Target: polyhydroxyalkanoic acid system protein from Gammaproteobacteria: MATINIARSHQLPLDEIKQQAEQLAQNLIRRIGGKYRWQGDTVHYTYSGVKARIDCGEGDILIDIKLNFLASVFRGTIEEEVRETLDKHLA

Starting nanobody, numbered sequentially along the chain: QVQLVETGGGLVQAGGSLRLSCAASGNIYNFFRLGWFRQAPGKQRELVAAIRDDGIFMYADSVKGRFTISRDNTKGSVYLQMNSLKPEDTAVYYCAARGRIYTPNHRYYWGRGTQVTVSS

Here is the predicted structure of the unmutated complex.
């Protein structure tokens, strides 16, 4: 029962921030597996014990990740991966 | 139409506190998100804090642990409690609401802003 909440500002057009959100989901899939789907401007990522919601907005991107008890041992690694991805692609 | 009016800004010494209020009118009950942005002179507007429609509170890293966003459902008001203020928090603070109802477009309604100045 761990939660990662990350909010970032950006200056990208909506279509470009959506590309970054999709890249983040693909990075998570590459590292730990799972799948994602779009719902409007939100990416929903799921994998065993992990649920993430990535909301793309005008001027921001909001990410929350919920980890069940078993997945919570990876909280630090997941949070660092997400932050590194955002830092690399967002100024 | 939605109108947002911020109050509570002012001049405060570093380490001090301020509480911002945002009074909302119009049909705000259908918002996806309510929040605060800020803009310092010569800088781009940045997110400070948001309340999402599912009740999740989100904060920029620079304000985590110091700022608290809250909401009064009976008054339709949004608040930002700002503690341990630093000179870099100096900015115009804007209340923002994003429409929720089945719109694929991101659209913010913006207040006029309230100045916060933190002296060293």
């Amino acid at each position: 029962m761990a939660t990662i909440n990350i909010a970032r500002s950006h200056q990208l057009p909506l279509d470009e921030i959506k590309q970054q959100a999709e890249q983040l989901a693909q990075n998570l899939i590459r590292r730990i597996g799972g799948k994602y789907r779009w719902q409007g401007d939100t990416v929903h990522y799921t994998y065993s014990g992990v649920k993430a919601r990535i909301d793309c907005g005008e001027g921001d991107i909001l990410i929350d990740i919920k980890l069940n008890f078993l997945a919570s041992v990876f909280r630090g690694t997941i949070e660092e991966e997400v932050r590194e991805t955002l830092d690399k692609h967002l100024a | 139409q939605v109108q947002l009016v911020e109050t509570g800004g002012g001049l405060v010494q570093a380490g001090g506190s301020l509480r911002l209020s945002c009074a909302a009118s119009g049909n705000i009950y259908n918002f996806f998100r309510l929040g605060w942005f800020r803009q310092a002179p010569g800088k781009q507007r940045e997110l400070v804090a948001a309340i999402r429609d599912d009740g999740i509170f989100m904060y920029a890293d620079s304000v985590k642990g110091r700022f608290t966003i809250s909401r009064d459902n009976t008054k339709g008001s949004v608040y930002l409690q700002m503690n341990s203020l630093k000179p870099e928090d100096t900015a115009v603070y804007y209340c923002a609401a994003r429409g929720r109802i089945y719109t694929p477009n991101h659209r913010y309604y913006w207040g006029r802003g309230t100045q916060v100045t933190v002296s060293s």

Nothing was measured, and all structures and binding effects described here are computational predictions.

## Trial 1

R33->D, in binder CDR1, was predicted to be affinity-neutral relative to the starting design, the first incumbent. R33 had formed a salt bridge with target D60 and rested against target L62, whereas aspartate made no lasting contact. Binder R98 took over the bridge and binder I101 reached target Q39, possibly compensating. The mutation was not retained.

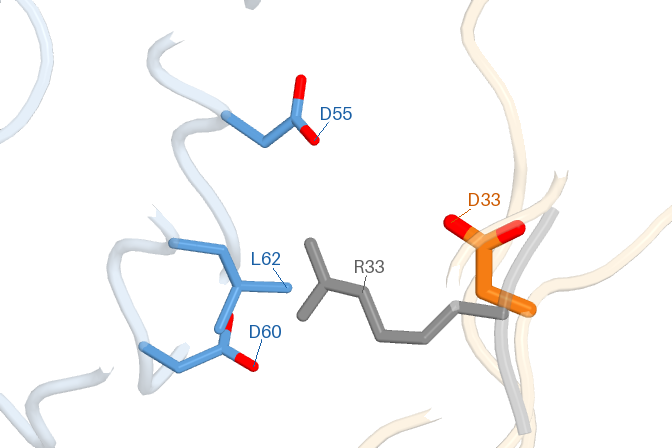
R33->D near target D55, D60 and L62, with the old side chain gray, the new one orange and target residues blue. The close-ups each come from a single predicted structure, whose polar contacts are dashed; only those that persist from model to model count as bonds in the text.

## Trial 2

With R52->L in CDR2, predicted affinity came out ahead, and this variant became the incumbent. The arginine had bridged to target D55 and D64 but also pressed against the like-charged target R53. Leucine gave up both bridges and lay against target R53 and L62. Relief of repulsion and added nonpolar contact probably outweighed the loss.

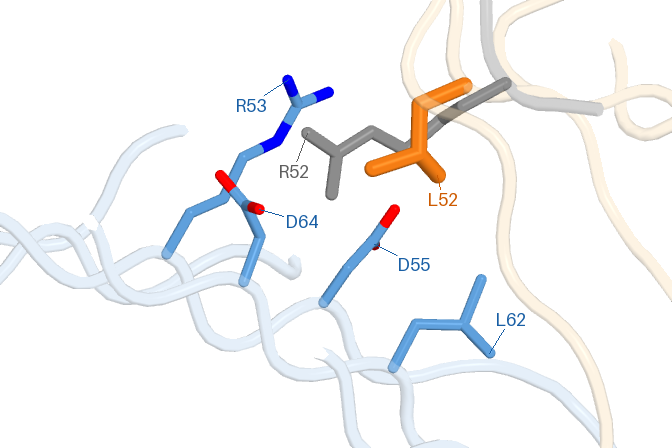
R52->L near target R53, D55, L62 and D64.

## Trial 3

When R33->G was introduced, the computed verdict was impaired binding, and the incumbent stood. R33 by now bridged to both target D55 and D60 while contacting L62, all of which glycine forfeited. Binder R98 again picked up target D60, but lost its own bonds to target D41 and C56, suggesting that one arginine could not cover both sites.

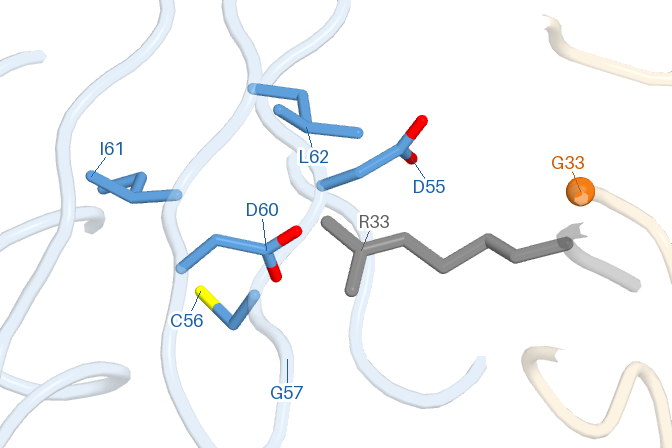
R33->G near target D55, C56, G57, D60, I61 and L62.

## Trial 4

Swapping in R98->L, in CDR3, left a far weaker predicted binder, which was discarded. R98 had formed salt bridges with target D41 and D55 and a hydrogen bond to the backbone of target C56. A leucine side chain can supply neither, which may be why no reliable complex was obtained.

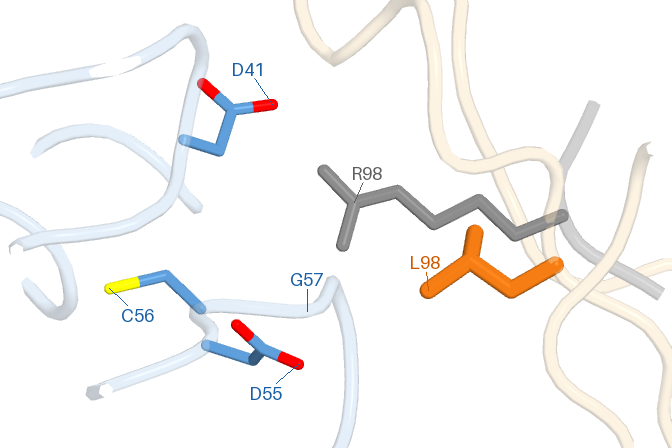
R98->L near target D41, D55, C56 and G57.

## Trial 5

The L52->Y variant was expected to bind about as well as the incumbent and was not kept. Tyrosine preserved leucine's contacts with target R53 and L62 and also reached target D55, hydrogen-bonding to it. The bond brought no evident benefit, perhaps because it merely replaced bonds to water.

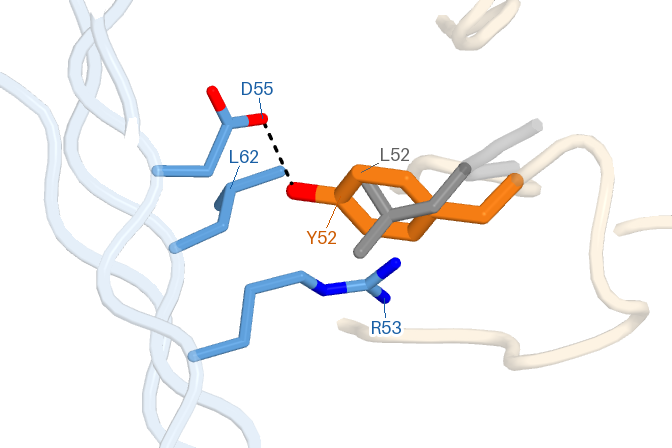
L52->Y near target R53, D55 and L62.

## Trial 6

R33->S was predicted to reduce affinity sharply and was rejected. Serine lacks the charge and reach with which arginine had engaged target D55, D60 and L62, and the variant could not be placed on the target with confidence. The contacts did not explain why it fared worse than glycine.

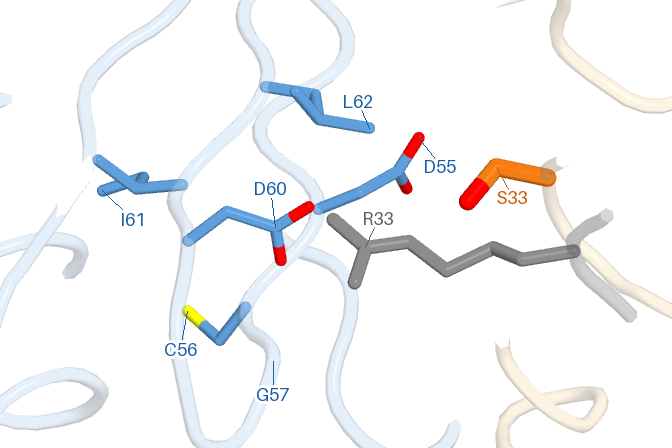
R33->S near target D55, C56, G57, D60, I61 and L62.

## Trial 7

With R33->G and R98->K together, predicted affinity fell far behind, leaving the incumbent unchanged. The pair replaced both arginines serving target D41, D55 and D60, and no dependable binding mode emerged. R33->G had already been harmful alone, so this did not show whether lysine by itself suited binder position 98.

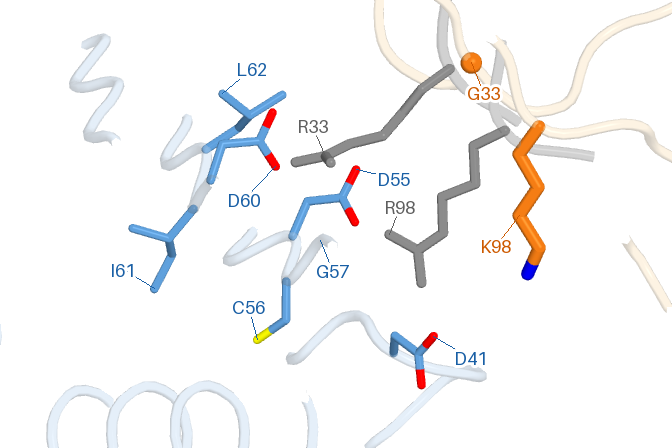
R33->G and R98->K, with the variant overlaid on the earlier design's pose, near target D41, D55, C56, G57, D60, I61 and L62.

## Trial 8

For R98->V, the modelled verdict was impairment, and the mutation was dropped. Valine made no persistent contact in place of arginine's bonds to target D41, D55 and C56, and binder M58 lost touch with target D64. Like the leucine result, this suggested that a nonpolar side chain was ill suited to these acidic and backbone partners.

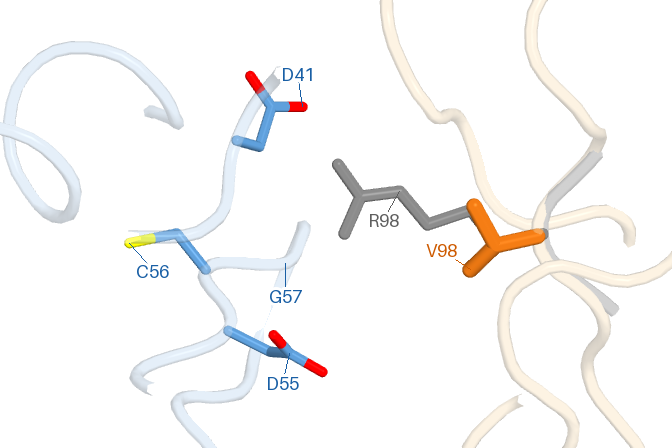
R98->V near target D41, D55, C56 and G57.

## Trial 9

Introducing L52->E produced a much weaker predicted binder, which was set aside. Leucine had lain against target R53 and L62, while the glutamate variant had no trustworthy docked structure. Although glutamate might have paired with target R53, it would also have brought negative charge near target D55 and D64, a plausible source of the penalty.

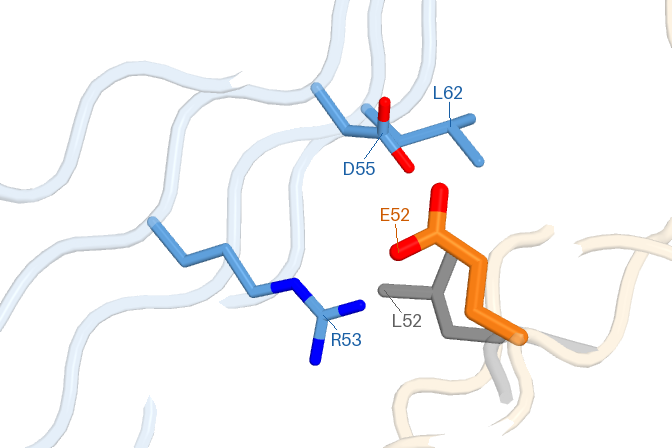
L52->E, with the variant overlaid on the earlier design's pose, near target R53, D55 and L62.

## Trial 10

The variant combining M58->F in CDR2 and Y108->E in CDR3 was predicted to bind better and became the incumbent. Phenylalanine kept methionine's contacts with target N5, L62 and I63, lost D64 and added I6 and A7, a flat ring plausibly suiting this strand surface.

Y108 had lain along target loop residues G57 and E58 and hydrogen-bonded to D60. Glutamate stayed against target E58 and bonded to its backbone, despite the nearby negative charges of E58 and D60. Elsewhere, binder A50 met target L62, and binder R98 lost its bridge to target D41. Neither mutation could be credited individually.

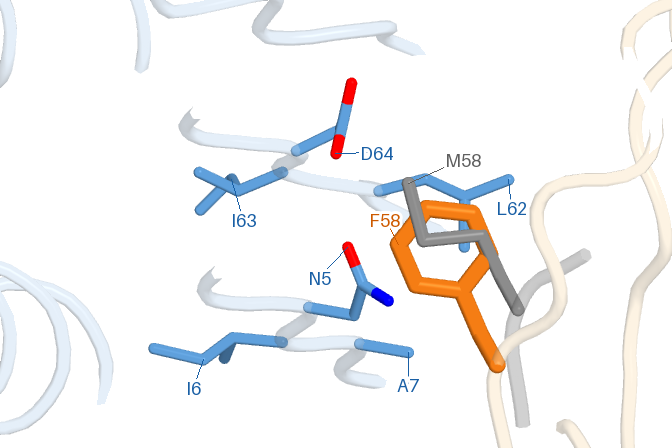
M58->F near target N5, I6, A7, L62, I63 and D64.

## Trial 11

R98->K, now on its own, was computed to enhance affinity and was carried forward. The lysine kept the hydrogen bond to the target C56 backbone but bridged to target D41 instead of D55. Retaining the positive charge probably set it apart from leucine and valine, although the exchange of partners did not clearly explain its advantage over arginine.

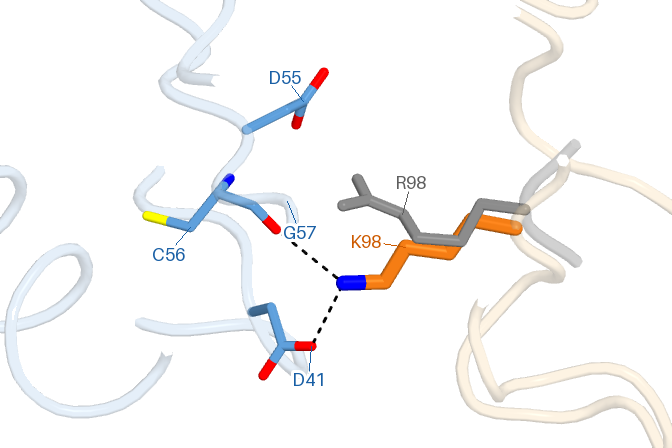
R98->K near target D41, D55, C56 and G57.

## Trial 12

With R33->L and the CDR3 mutation Y102->Q, predicted affinity came out far behind the incumbent, which was retained. No credible complex was found. R33 had been bridging to target D60 and contacting L62, whereas Y102 had no stable partner. Loss of the arginine was the likelier cause, though the two effects were not separated.

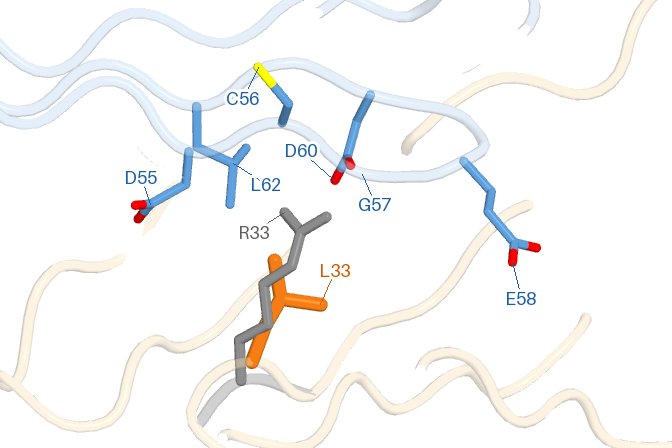
R33->L, with the variant overlaid on the earlier design's pose, near target D55, C56, G57, E58, D60 and L62.

## Trial 13

When L52->Y was introduced into the current incumbent, the prediction was impairment, and leucine stayed. Leucine had only grazed target R53, D55 and L62; tyrosine pressed against all three and hydrogen-bonded to D55. Binder K98 gained a bridge to target D55, and binder R107 reached target L14 and D41. However, binder F32 lost target D55, and binder R33 and A50 lost target L62. The ring, tolerated earlier, apparently displaced useful neighbours in this background.

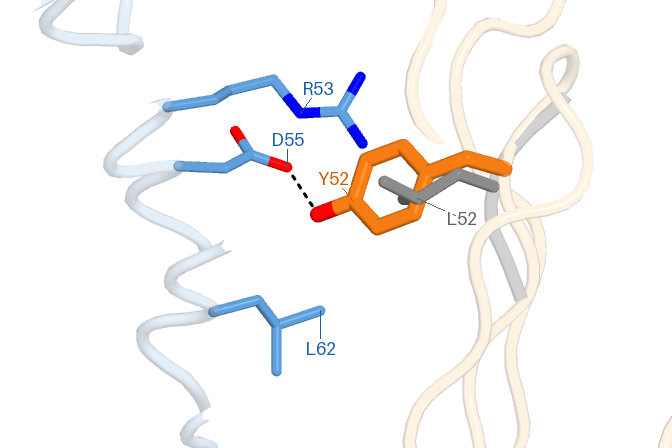
L52->Y near target R53, D55 and L62.

## Trial 14

Swapping in Y102->P left predicted binding essentially unchanged, and it was not adopted. Tyrosine had made no consistent contact, while proline touched target loop residue G40. This tolerance suggested that binder position 102 contributed little.

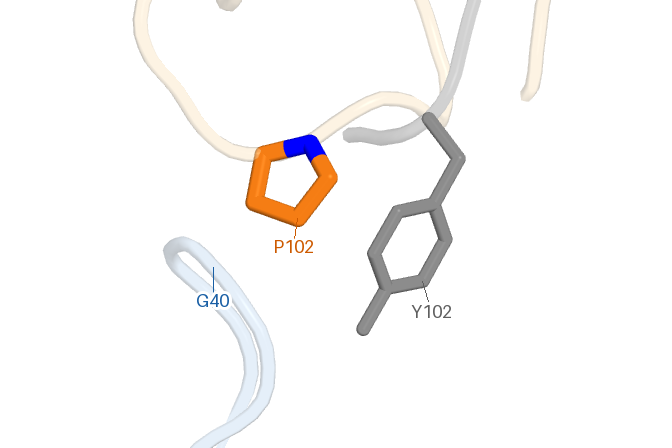
Y102->P near target G40, with the old binder overlaid on the new pose.

## Trial 15

The F57->K variant, altered in CDR2, was predicted to bind better and became the incumbent. Both side chains only brushed target N5. Binder R33 gained contact with target D55, and binder I56 lost contact with target D64. These small, indirect shifts did not account for the improvement.

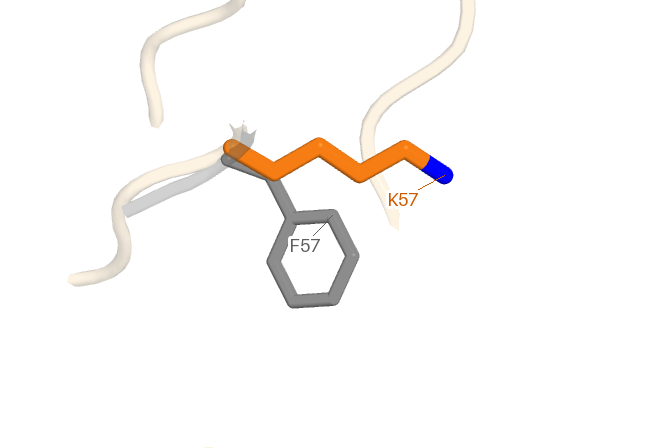
F57->K, with no target residue close enough to be drawn.

## Trial 16

R100->L with E108->Y, both in CDR3, was predicted to reduce affinity and was rejected. Neither residue at binder position 100 engaged the target steadily. The restored tyrosine regained its contact with target G57 and hydrogen bond to D60, but gave up the bond to the E58 backbone. Binder K98 added a bridge to target D55, while binder R33 lost its close contact with that residue and binder I101 left target G40. The loss could not be assigned to either mutation.

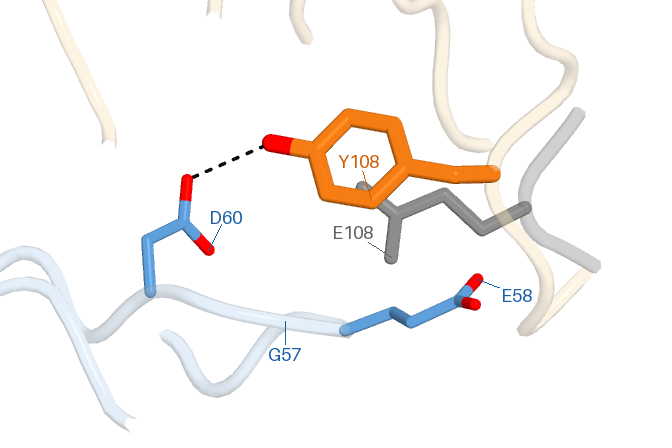
E108->Y near target G57, E58 and D60.

## Final design and target preferences

The best design carried R52->L, F57->K, M58->F, R98->K and Y108->E. It was predicted to bind far better than the starting nanobody, with a confidently modelled interface.

Final sequence: QVQLVETGGGLVQAGGSLRLSCAASGNIYNFFRLGWFRQAPGKQRELVAAILDDGIKFYADSVKGRFTISRDNTKGSVYLQMNSLKPEDTAVYYCAAKGRIYTPNHREYWGRGTQVTVSS

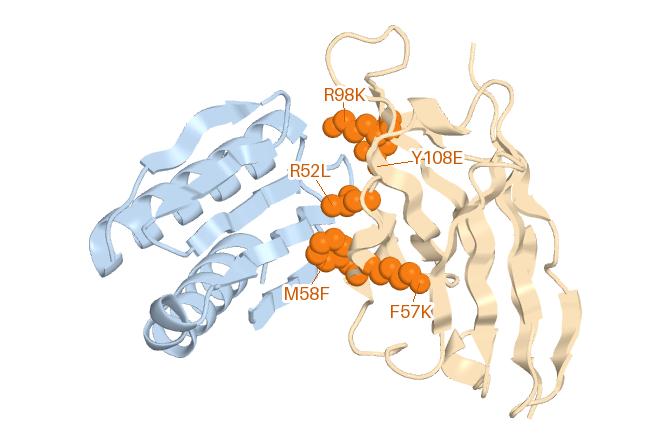
The whole final complex, with the target pale blue, the binder pale orange and side chains differing from the start as orange spheres.

The predictions favored positive side chains facing the target's acidic patch: arginine at binder position 33 for target D55 and D60, and lysine at 98 for target D41 and the C56 backbone. Near target R53 and L62, they favored a moderate, uncharged residue, leucine, at binder position 52. F58, covering target N5, I6, A7, L62 and I63, and E108, at the target E58 backbone, were favored as a pair. K57 helped for unclear reasons.

Unvaried binder residues also supported the modelled interface. D54 paired with target R53, F32 and A50 met target D55 and L62 respectively, and framework residues F37, Q44, R45, L47 and W110 engaged target S9, Q11 and E58 to D60.

The predictions disfavored nonpolar residues at binder position 98, charge of either sign at 52 and, in the later background, tyrosine there. Once L52 was in place, every variant lacking R33 was also predicted to bind worse.